User: The target is ArgC from Acrasis kona, possibly just one domain of it: MLKLITVALLLLHSHLITADYIDLLLEKELLYNTQGESMENSISYRLTNESIYLTSYDISNVNPSINIVSASLYITSQDIEEMKREGATEEESLTAQDSTISILLSAPFERSMSLTKISSGLSFISQHVIRKGETIAVDITDSIIYLQRSNSQDISLGFRIVGTTMTSFASRDYDARSSYIQIKCLNV

The starting minibinder is: SRRERRRRQREERRVFARLRRALRAGEVTDELLRQAFRQNPFNLNEALTEAGYSNAEVPAAFDRAEQ

Structure prediction before any mutation:
């Protein structure tokens, strides 16, 4: 009897230690510029300091009972050859290899929203250097937990250039290297 | 053009330098907010956030900028 209880506790403990992963794929994206012009359904999105790249991910299956350990946003910048194949000019292709980007939590967005509504709904998360062709991981754990506790259906994230460089992102429909979120949680 | 792009960048820097000075002084006018919005509303969001505006205060400032 005591040995059975000990084995059961060890099996339960072992099960509780294991981690599982939830991937959130890019569901919606929008490039919005400082003149109020927007772009969607493109093969790629070229980001400068005069625009913002907005992304949205469905988190409705991340219910409050899930124990989140961490959450990362994976972002891939297109390399120069990818940009050229998609029509980047020689001038655009010669910009600096490294860009500093700000990652922002965004209010839910729609193409029909005014520039005021889009711009006023942004909250800073973190700032990172990304090289053309590089994939980086951005810690967004606090933002994911906040939205989980609010029973939110979506998380929206904005990307802005700091400075005068340019970077480009592949769309969800064009390349599997589009941005995505990975959530590490305790196995139930 | 490159010349036009550089002119826009210089004007933007001038406006946001004025805005940041006014924010530090607590003396931001509606006209300055409108100028900053016209130049770059995303930089306006950044400047207000850096100055300590709350999640409620930022949209209110954007409403002033629209008037």
């Amino acid at each position: 009897m005591l040995k059975l209880i000990t084995v059961a506790l060890l099996l339960l403990h072992s099960h509780l230690i294991t981690a599982d992963y939830i991937d959130l794929l890019l569901e919606k994206e929008l490039l919005y510029n400082t003149q109020g012009e927007s772009m969607e359904n493109s093969i790629s999105y070229r980001l400068t300091n005069e625009s913002i790249y907005l992304t949205s991910y469905d988190i409705s299956n991340v219910n409050p009972s899930i124990n989140i350990v961490s959450a990362s946003l994976y972002i891939t910048s297109q390399d120069i050859e990818e940009m050229k194949r998609e029509g980047a000019t020689e001038e655009e292709s010669l910009t600096a290899q490294d860009s500093t980007i700000s990652i922002l939590l965004s209010a839910p967005f729609e193409r029909s929203m005014s520039l005021t509504k889009i711009s006023s709904g942004l909250s800073f998360i973190s700032q990172h250097v990304i090289r053309k062709g590089e994939t980086i991981a951005v810690d967004i754990t606090d933002s994911i937990i906040y939205l989980q506790r609010s029973n939110s259906q979506d998380i929206s994230l904005g990307f802005r250039i700091v400075g005068t460089t340019m970077t480009s992102f592949a769309s969800r429909d064009y390349d599997a290297r589009s941005s995505y979120i990975q959530i590490k949680c305790l196995n139930v | 053009s490159r010349r036009e792009r550089r002119r826009r960048q210089r004007e933007e820097r001038r406006v946001f330098a004025r805005l940041r000075r006014a924010l530090r002084a607590g003396e931001v006018t509606d006209e300055l907010l409108r100028q900053a919005f016209r130049q770059n509303p995303f930089n306006l969001n950044e400047a207000l956030t850096e100055a300590g505006y709350s999640n409620a205060e930022v949209p209110a400032a954007f409403d002033r900028a629209e008037q």

Model: The structures and outcomes I describe are computed by a model, so they are plausible but not measured.

User: For the first trial, could the binder edit R2I weaken the interaction with the target?

Model: Unlikely; predicted binding stays similar. R2, in the binder's first helix, has no steady contact here, and isoleucine only grazes the target's E91, so little seems to be gained or lost. The starting design remains the template, the best so far on which each edit is made.

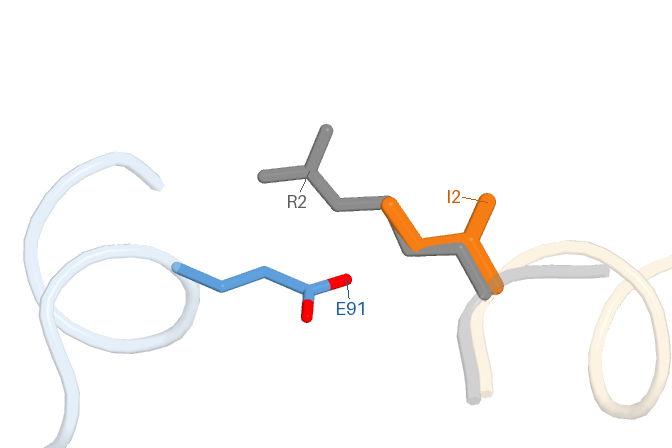
R2I beside the target's E91, with the old side chain gray, the new one orange and target residues blue. Throughout, dashed lines are the polar contacts of just the one model drawn; some don't hold up in repeat predictions, and the text doesn't count them.

User: Is N55H a favourable change for binding?

Model: It is predicted to be neutral. The binder's loop residue N55 only brushes the target's S123, and histidine makes no lasting contact. Such a marginal touch appears dispensable, and the template stays.

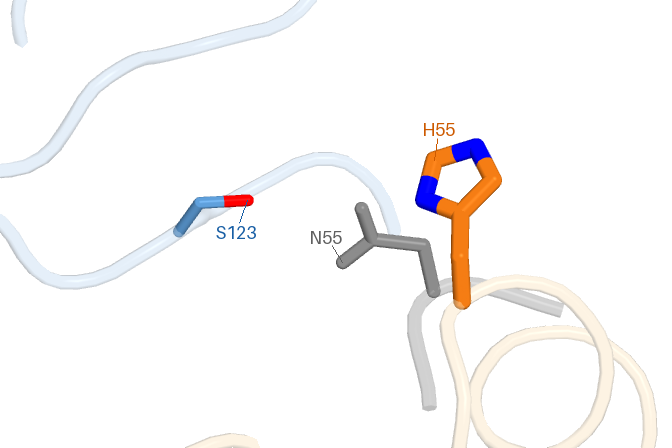
N55H near the target's S123.

User: Tell me whether the F42Q variant gains or loses affinity.

Model: It loses a great deal of predicted affinity and is dropped. F42, in the binder's third helix, nestles among the target's N33, T34, S51, I52, L115, S119 and R160. With glutamine, the model finds no reliable way to place the binder. A flexible, polar amide is probably a poor substitute for a ring lying against isoleucine and leucine.

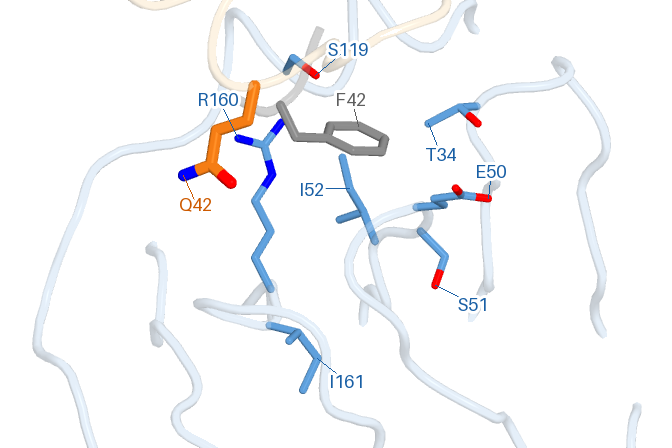
F42Q among the target's T34, E50, S51, I52, S119, R160 and I161.

User: I'm worried F42I might wreck binding. Should I be?

Model: Yes, binding is predicted to worsen sharply, so F42 stays. Again, no trustworthy bound arrangement emerges. Isoleucine is hydrophobic but shorter and branched near the backbone, which suggests the pocket needs the size and flat shape of the ring too.

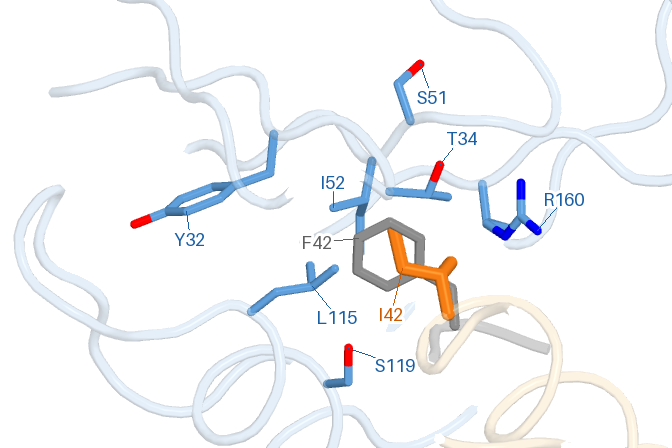
F42I among the target's Y32, T34, S51, I52, L115, S119 and R160.

User: True or false: with F37Y, the binder no longer binds as well as the template.

Model: False; it is predicted to bind better. F37, in the second helix, rests against the target's L115 and T116. Tyrosine keeps the ring and adds a hydroxyl, forming a hydrogen bond with T116. That bond plausibly outweighs the lost packing on L115 and between the binder's P59 and the target's S120. F37Y joins the template.

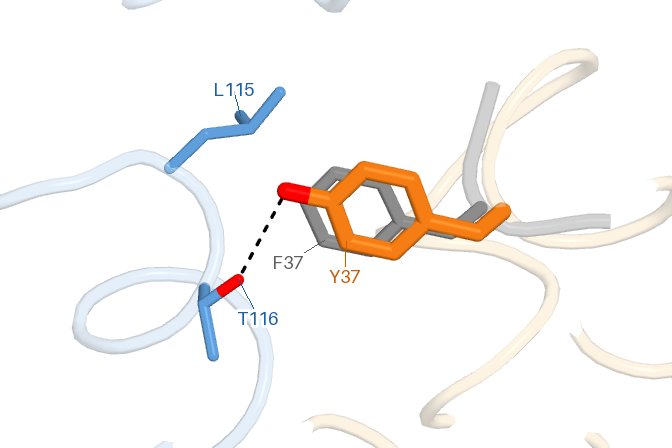
F37Y beside the target's L115 and T116.

User: Could F42L boost the binder's affinity?

Model: No, it likely reduces it greatly and is not kept. Leucine still touches the target's I52, L115 and R160, and its backbone hydrogen-bonds to S119 and R160, but it no longer packs on N33, T34 or S51. Despite some new contacts elsewhere, the binder's R2 and R8 lose salt bridges to the target's E91 and E50, and Y37 loses its hydrogen bond. Leucine seems to underfill the pocket.

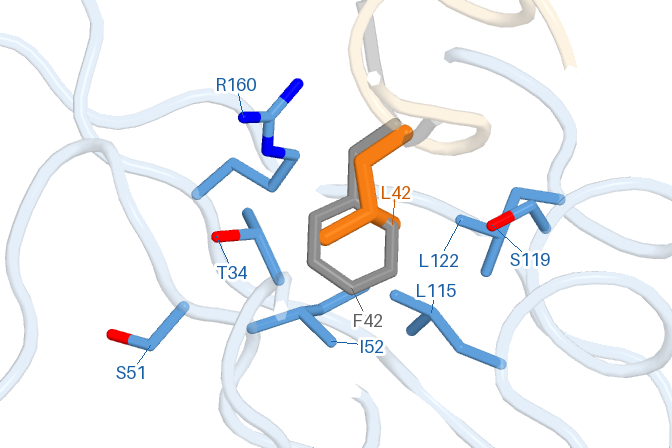
F42L among the target's T34, S51, I52, L115, S119, L122 and R160.

User: Could T49Q weaken the interaction?

Model: Unlikely; the model expects it to strengthen it. The binder's T49, in the third helix, has no stable contact, whereas glutamine hydrogen-bonds to the backbone of the target's L122. The longer side chain apparently reaches a strand that threonine cannot. T49Q enters the template.

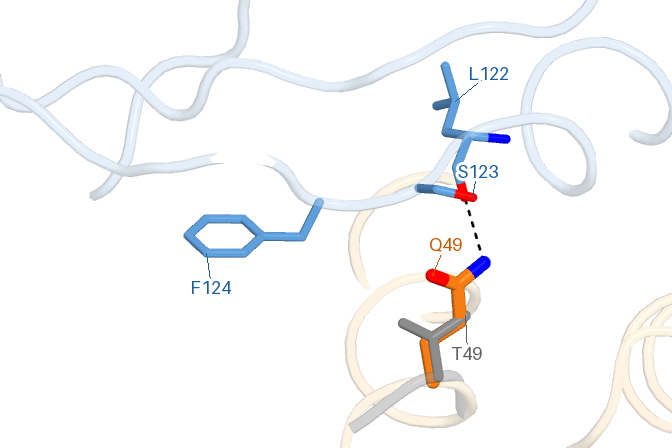
T49Q beside the target's L122, S123 and F124.

User: On this updated template, is F42L favourable?

Model: No, it is predicted to be strongly unfavourable, and the template keeps F42. Leucine holds the target's S51, I52, L115, S119 and R160 but misses Y32, N33 and T34, which the ring reaches. The binder's N40 and R8 also lose their grip, although N55 gains a hydrogen bond to the target's S123. Again, the smaller side chain appears unable to span the pocket.

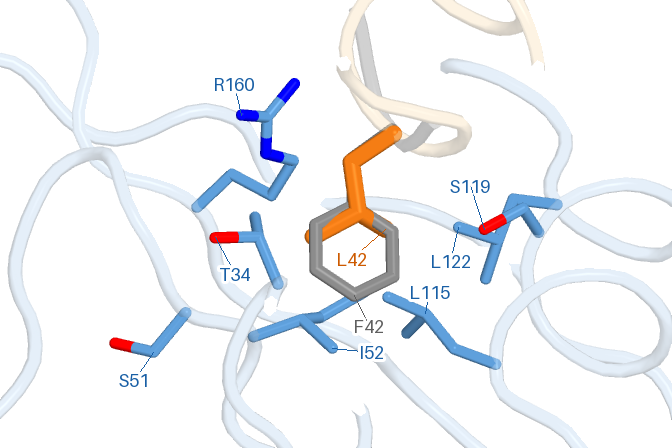
F42L on the updated template, among the target's T34, S51, I52, L115, S119, L122 and R160.

User: Does the N43K variant gain or lose affinity?

Model: It loses heavily in the prediction and is discarded. N43, in the third helix, hydrogen-bonds to the target's R160, while lysine finds no steady partner. The binder shifts, losing contacts from its N40, N45 and E66. A positive charge is probably repelled by the arginine, which a neutral amide can pair with.

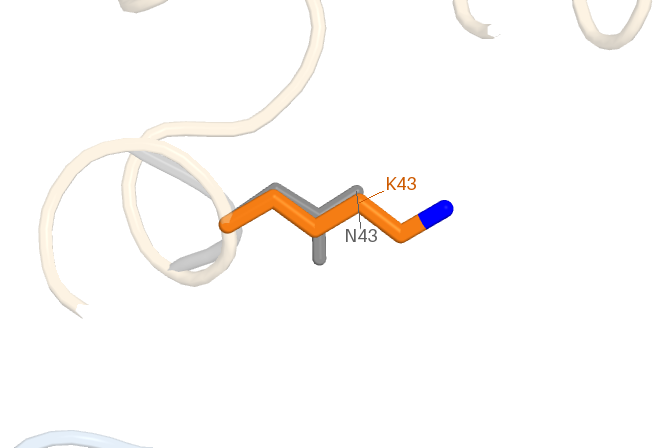
N43K, with the old binder laid onto the new pose and no target residue near enough to draw.

User: Should I worry that F62H might wreck binding?

Model: Yes, predicted binding is much worse, so F62 stays. From the fourth helix, it covers the target's T116, S119 and S120. Histidine keeps both serines and hydrogen-bonds to S119, but leaves T116. The binder's F42 and P59 pick up some packing, while V58 and E66 lose theirs and F42 leaves the target's N33. A broad, nonpolar ring seems to matter more here than an extra hydrogen bond.

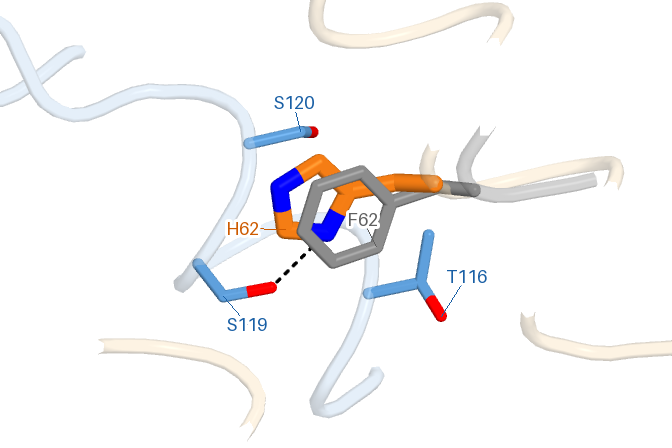
F62H against the target's T116, S119 and S120.

User: True or false: with N40L, the binder no longer binds as well as the template.

Model: True; it is predicted to bind far less well and is set aside. N40, in the loop before the third helix, leans on the target's T34 and hydrogen-bonds to the backbone of the target's N49. Leucine's side chain cannot form that bond, which may be why the model cannot dock this variant with confidence.

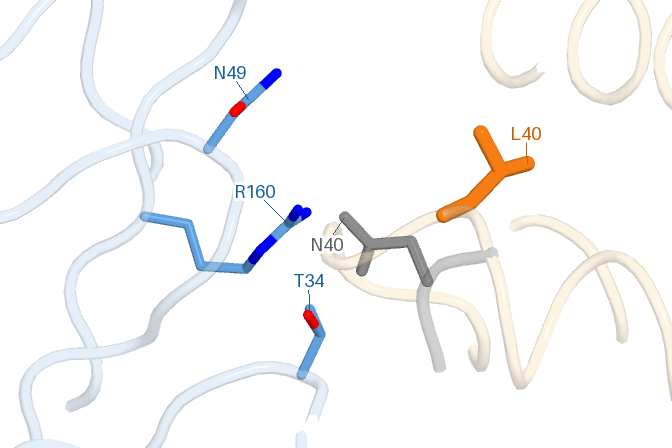
N40L laid onto the earlier design's pose, near the target's T34, N49 and R160.

User: Could N45L boost affinity?

Model: No, it likely cuts it drastically, and the template is unchanged. N45, in the third helix, hydrogen-bonds to the backbone of the target's S119 and L122 and packs on S119. With leucine, the binder has no dependable placement. Covering those backbone groups with a nonpolar side chain presumably leaves them without partners.

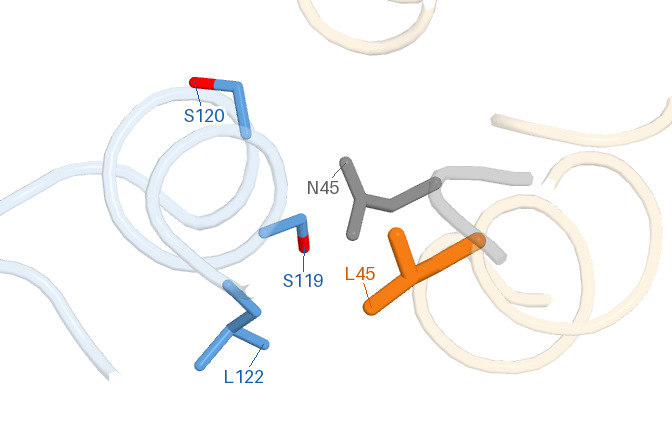
N45L beside the target's S119, S120 and L122.

User: Could N40D weaken the interaction?

Model: Yes, it likely weakens it, so N40 stays. Aspartate gives up the contacts with the target's T34 and N49 and forms a salt bridge with R160, while the binder's E46 loses its own bridge to that arginine. One ion pair merely replaces another. Both leucine and aspartate lack asparagine's hydrogen-bond donor, suggesting that the amide is what counts.

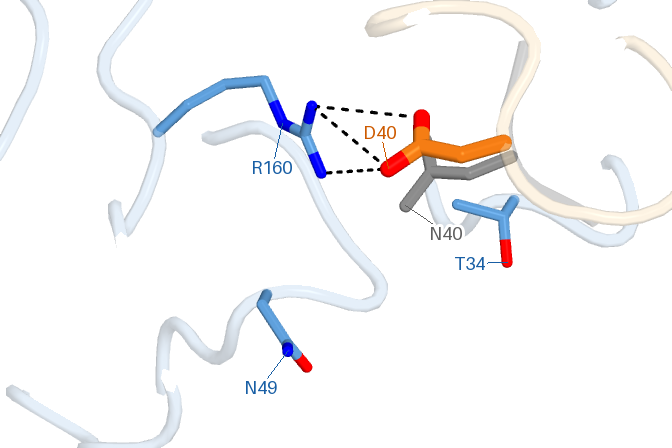
N40D near the target's T34, N49 and R160.

User: Would you call V58Q favourable for binding?

Model: No, it is predicted to be unfavourable and is not carried forward. Valine and glutamine both touch the target's S120 from the fourth helix, and the binder's N55 even gains a hydrogen bond to the target's S123. The contacts don't explain this loss.

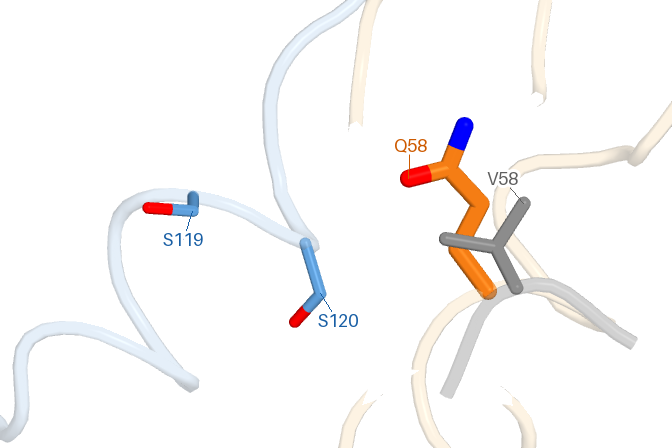
V58Q beside the target's S119 and S120.

User: Tell me whether E12I gains or loses affinity.

Model: It gains predicted affinity and becomes the template. E12, in the first helix, has no steady contact, and isoleucine only skims the target's E50. Nearby, however, the binder's R8 now packs on E50, and Q9 hydrogen-bonds to the target's N49 and E50. Removing a negative charge near E50 may let this helix settle against the target.

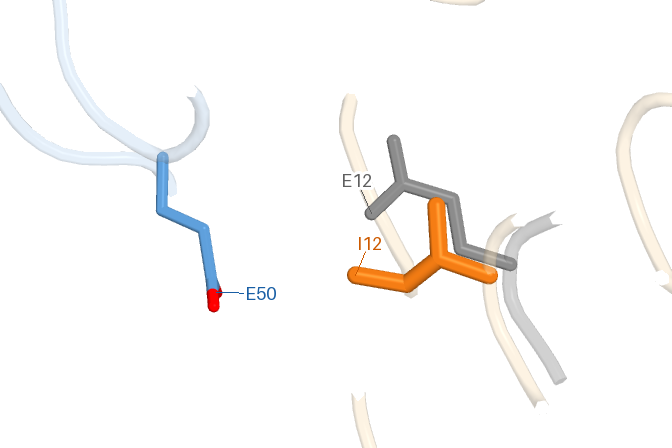
E12I near the target's E50.

User: I'm worried Q9T might wreck binding. Should I be?

Model: Binding is predicted to worsen, so Q9 stays. Threonine keeps the first helix's contact with the target's T164 but loses the hydrogen bonds to the target's N49 and E50. It is polar, yet probably too short to reach them.

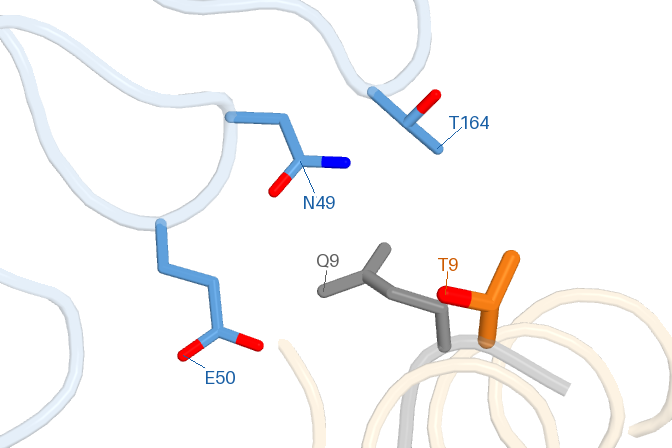
Q9T near the target's N49, E50 and T164.

User: True or false: with Y37Q, the binder no longer binds as well as the template.

Model: True; predicted binding is far weaker, and Y37 is retained. Tyrosine both packs on and hydrogen-bonds to the target's T116. With glutamine, the binder adopts a different pose, in which Q37 bonds to the backbone of the target's F124. Since phenylalanine also supports the original pose, the ring seems to be the foundation and the hydroxyl a bonus.

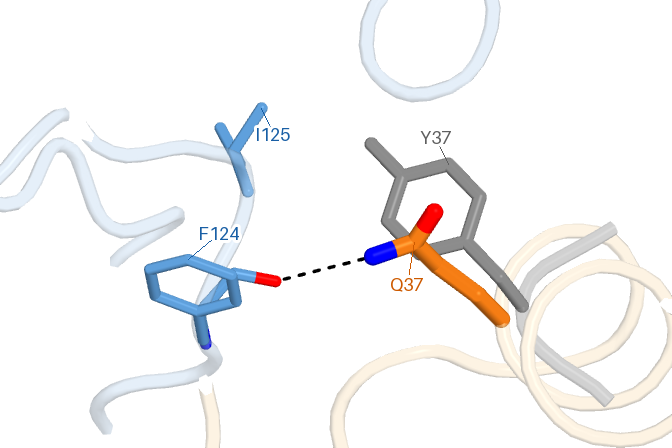
Y37Q near the target's F124 and I125, with the old binder laid onto the new pose.

User: Which design is best overall?

Model: The one carrying F37Y, T49Q and E12I, which is predicted to bind far better than the start, with a confidently modelled interface: SRRERRRRQREIRRVFARLRRALRAGEVTDELLRQAYRQNPFNLNEALQEAGYSNAEVPAAFDRAEQ

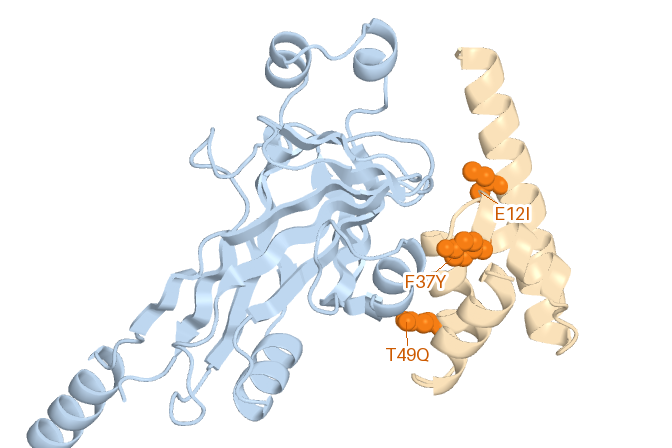
The final complex, with the target pale blue, the binder pale orange and side chains that differ from the start as orange spheres.

User: What does this target want from a binder?

Model: The predictions favour aromatic rings at three binder positions: F42 in the pocket around the target's I52, L115 and R160, F62 across the target's T116, S119 and S120, and Y37 bonding to T116. V58 also suits the target's S120 better than glutamine does.

Around these, they favour amides of the right length. The binder's N40, N45 and Q49 bond to the target's backbone, N43 to its R160, and Q9 to its N49 and E50. Complementary charges add salt bridges, pairing the binder's E46, R8 and R5 with the target's R160, E50 and E91 respectively, though these pairs are not tested individually.

The predictions argue against smaller or nonaromatic replacements for the rings, leucine at binder positions 40 and 45, a shorter side chain at 9, a positive charge at 43 and a negative one at 12 or 40. The edits tried at positions 2 and 55 make little difference.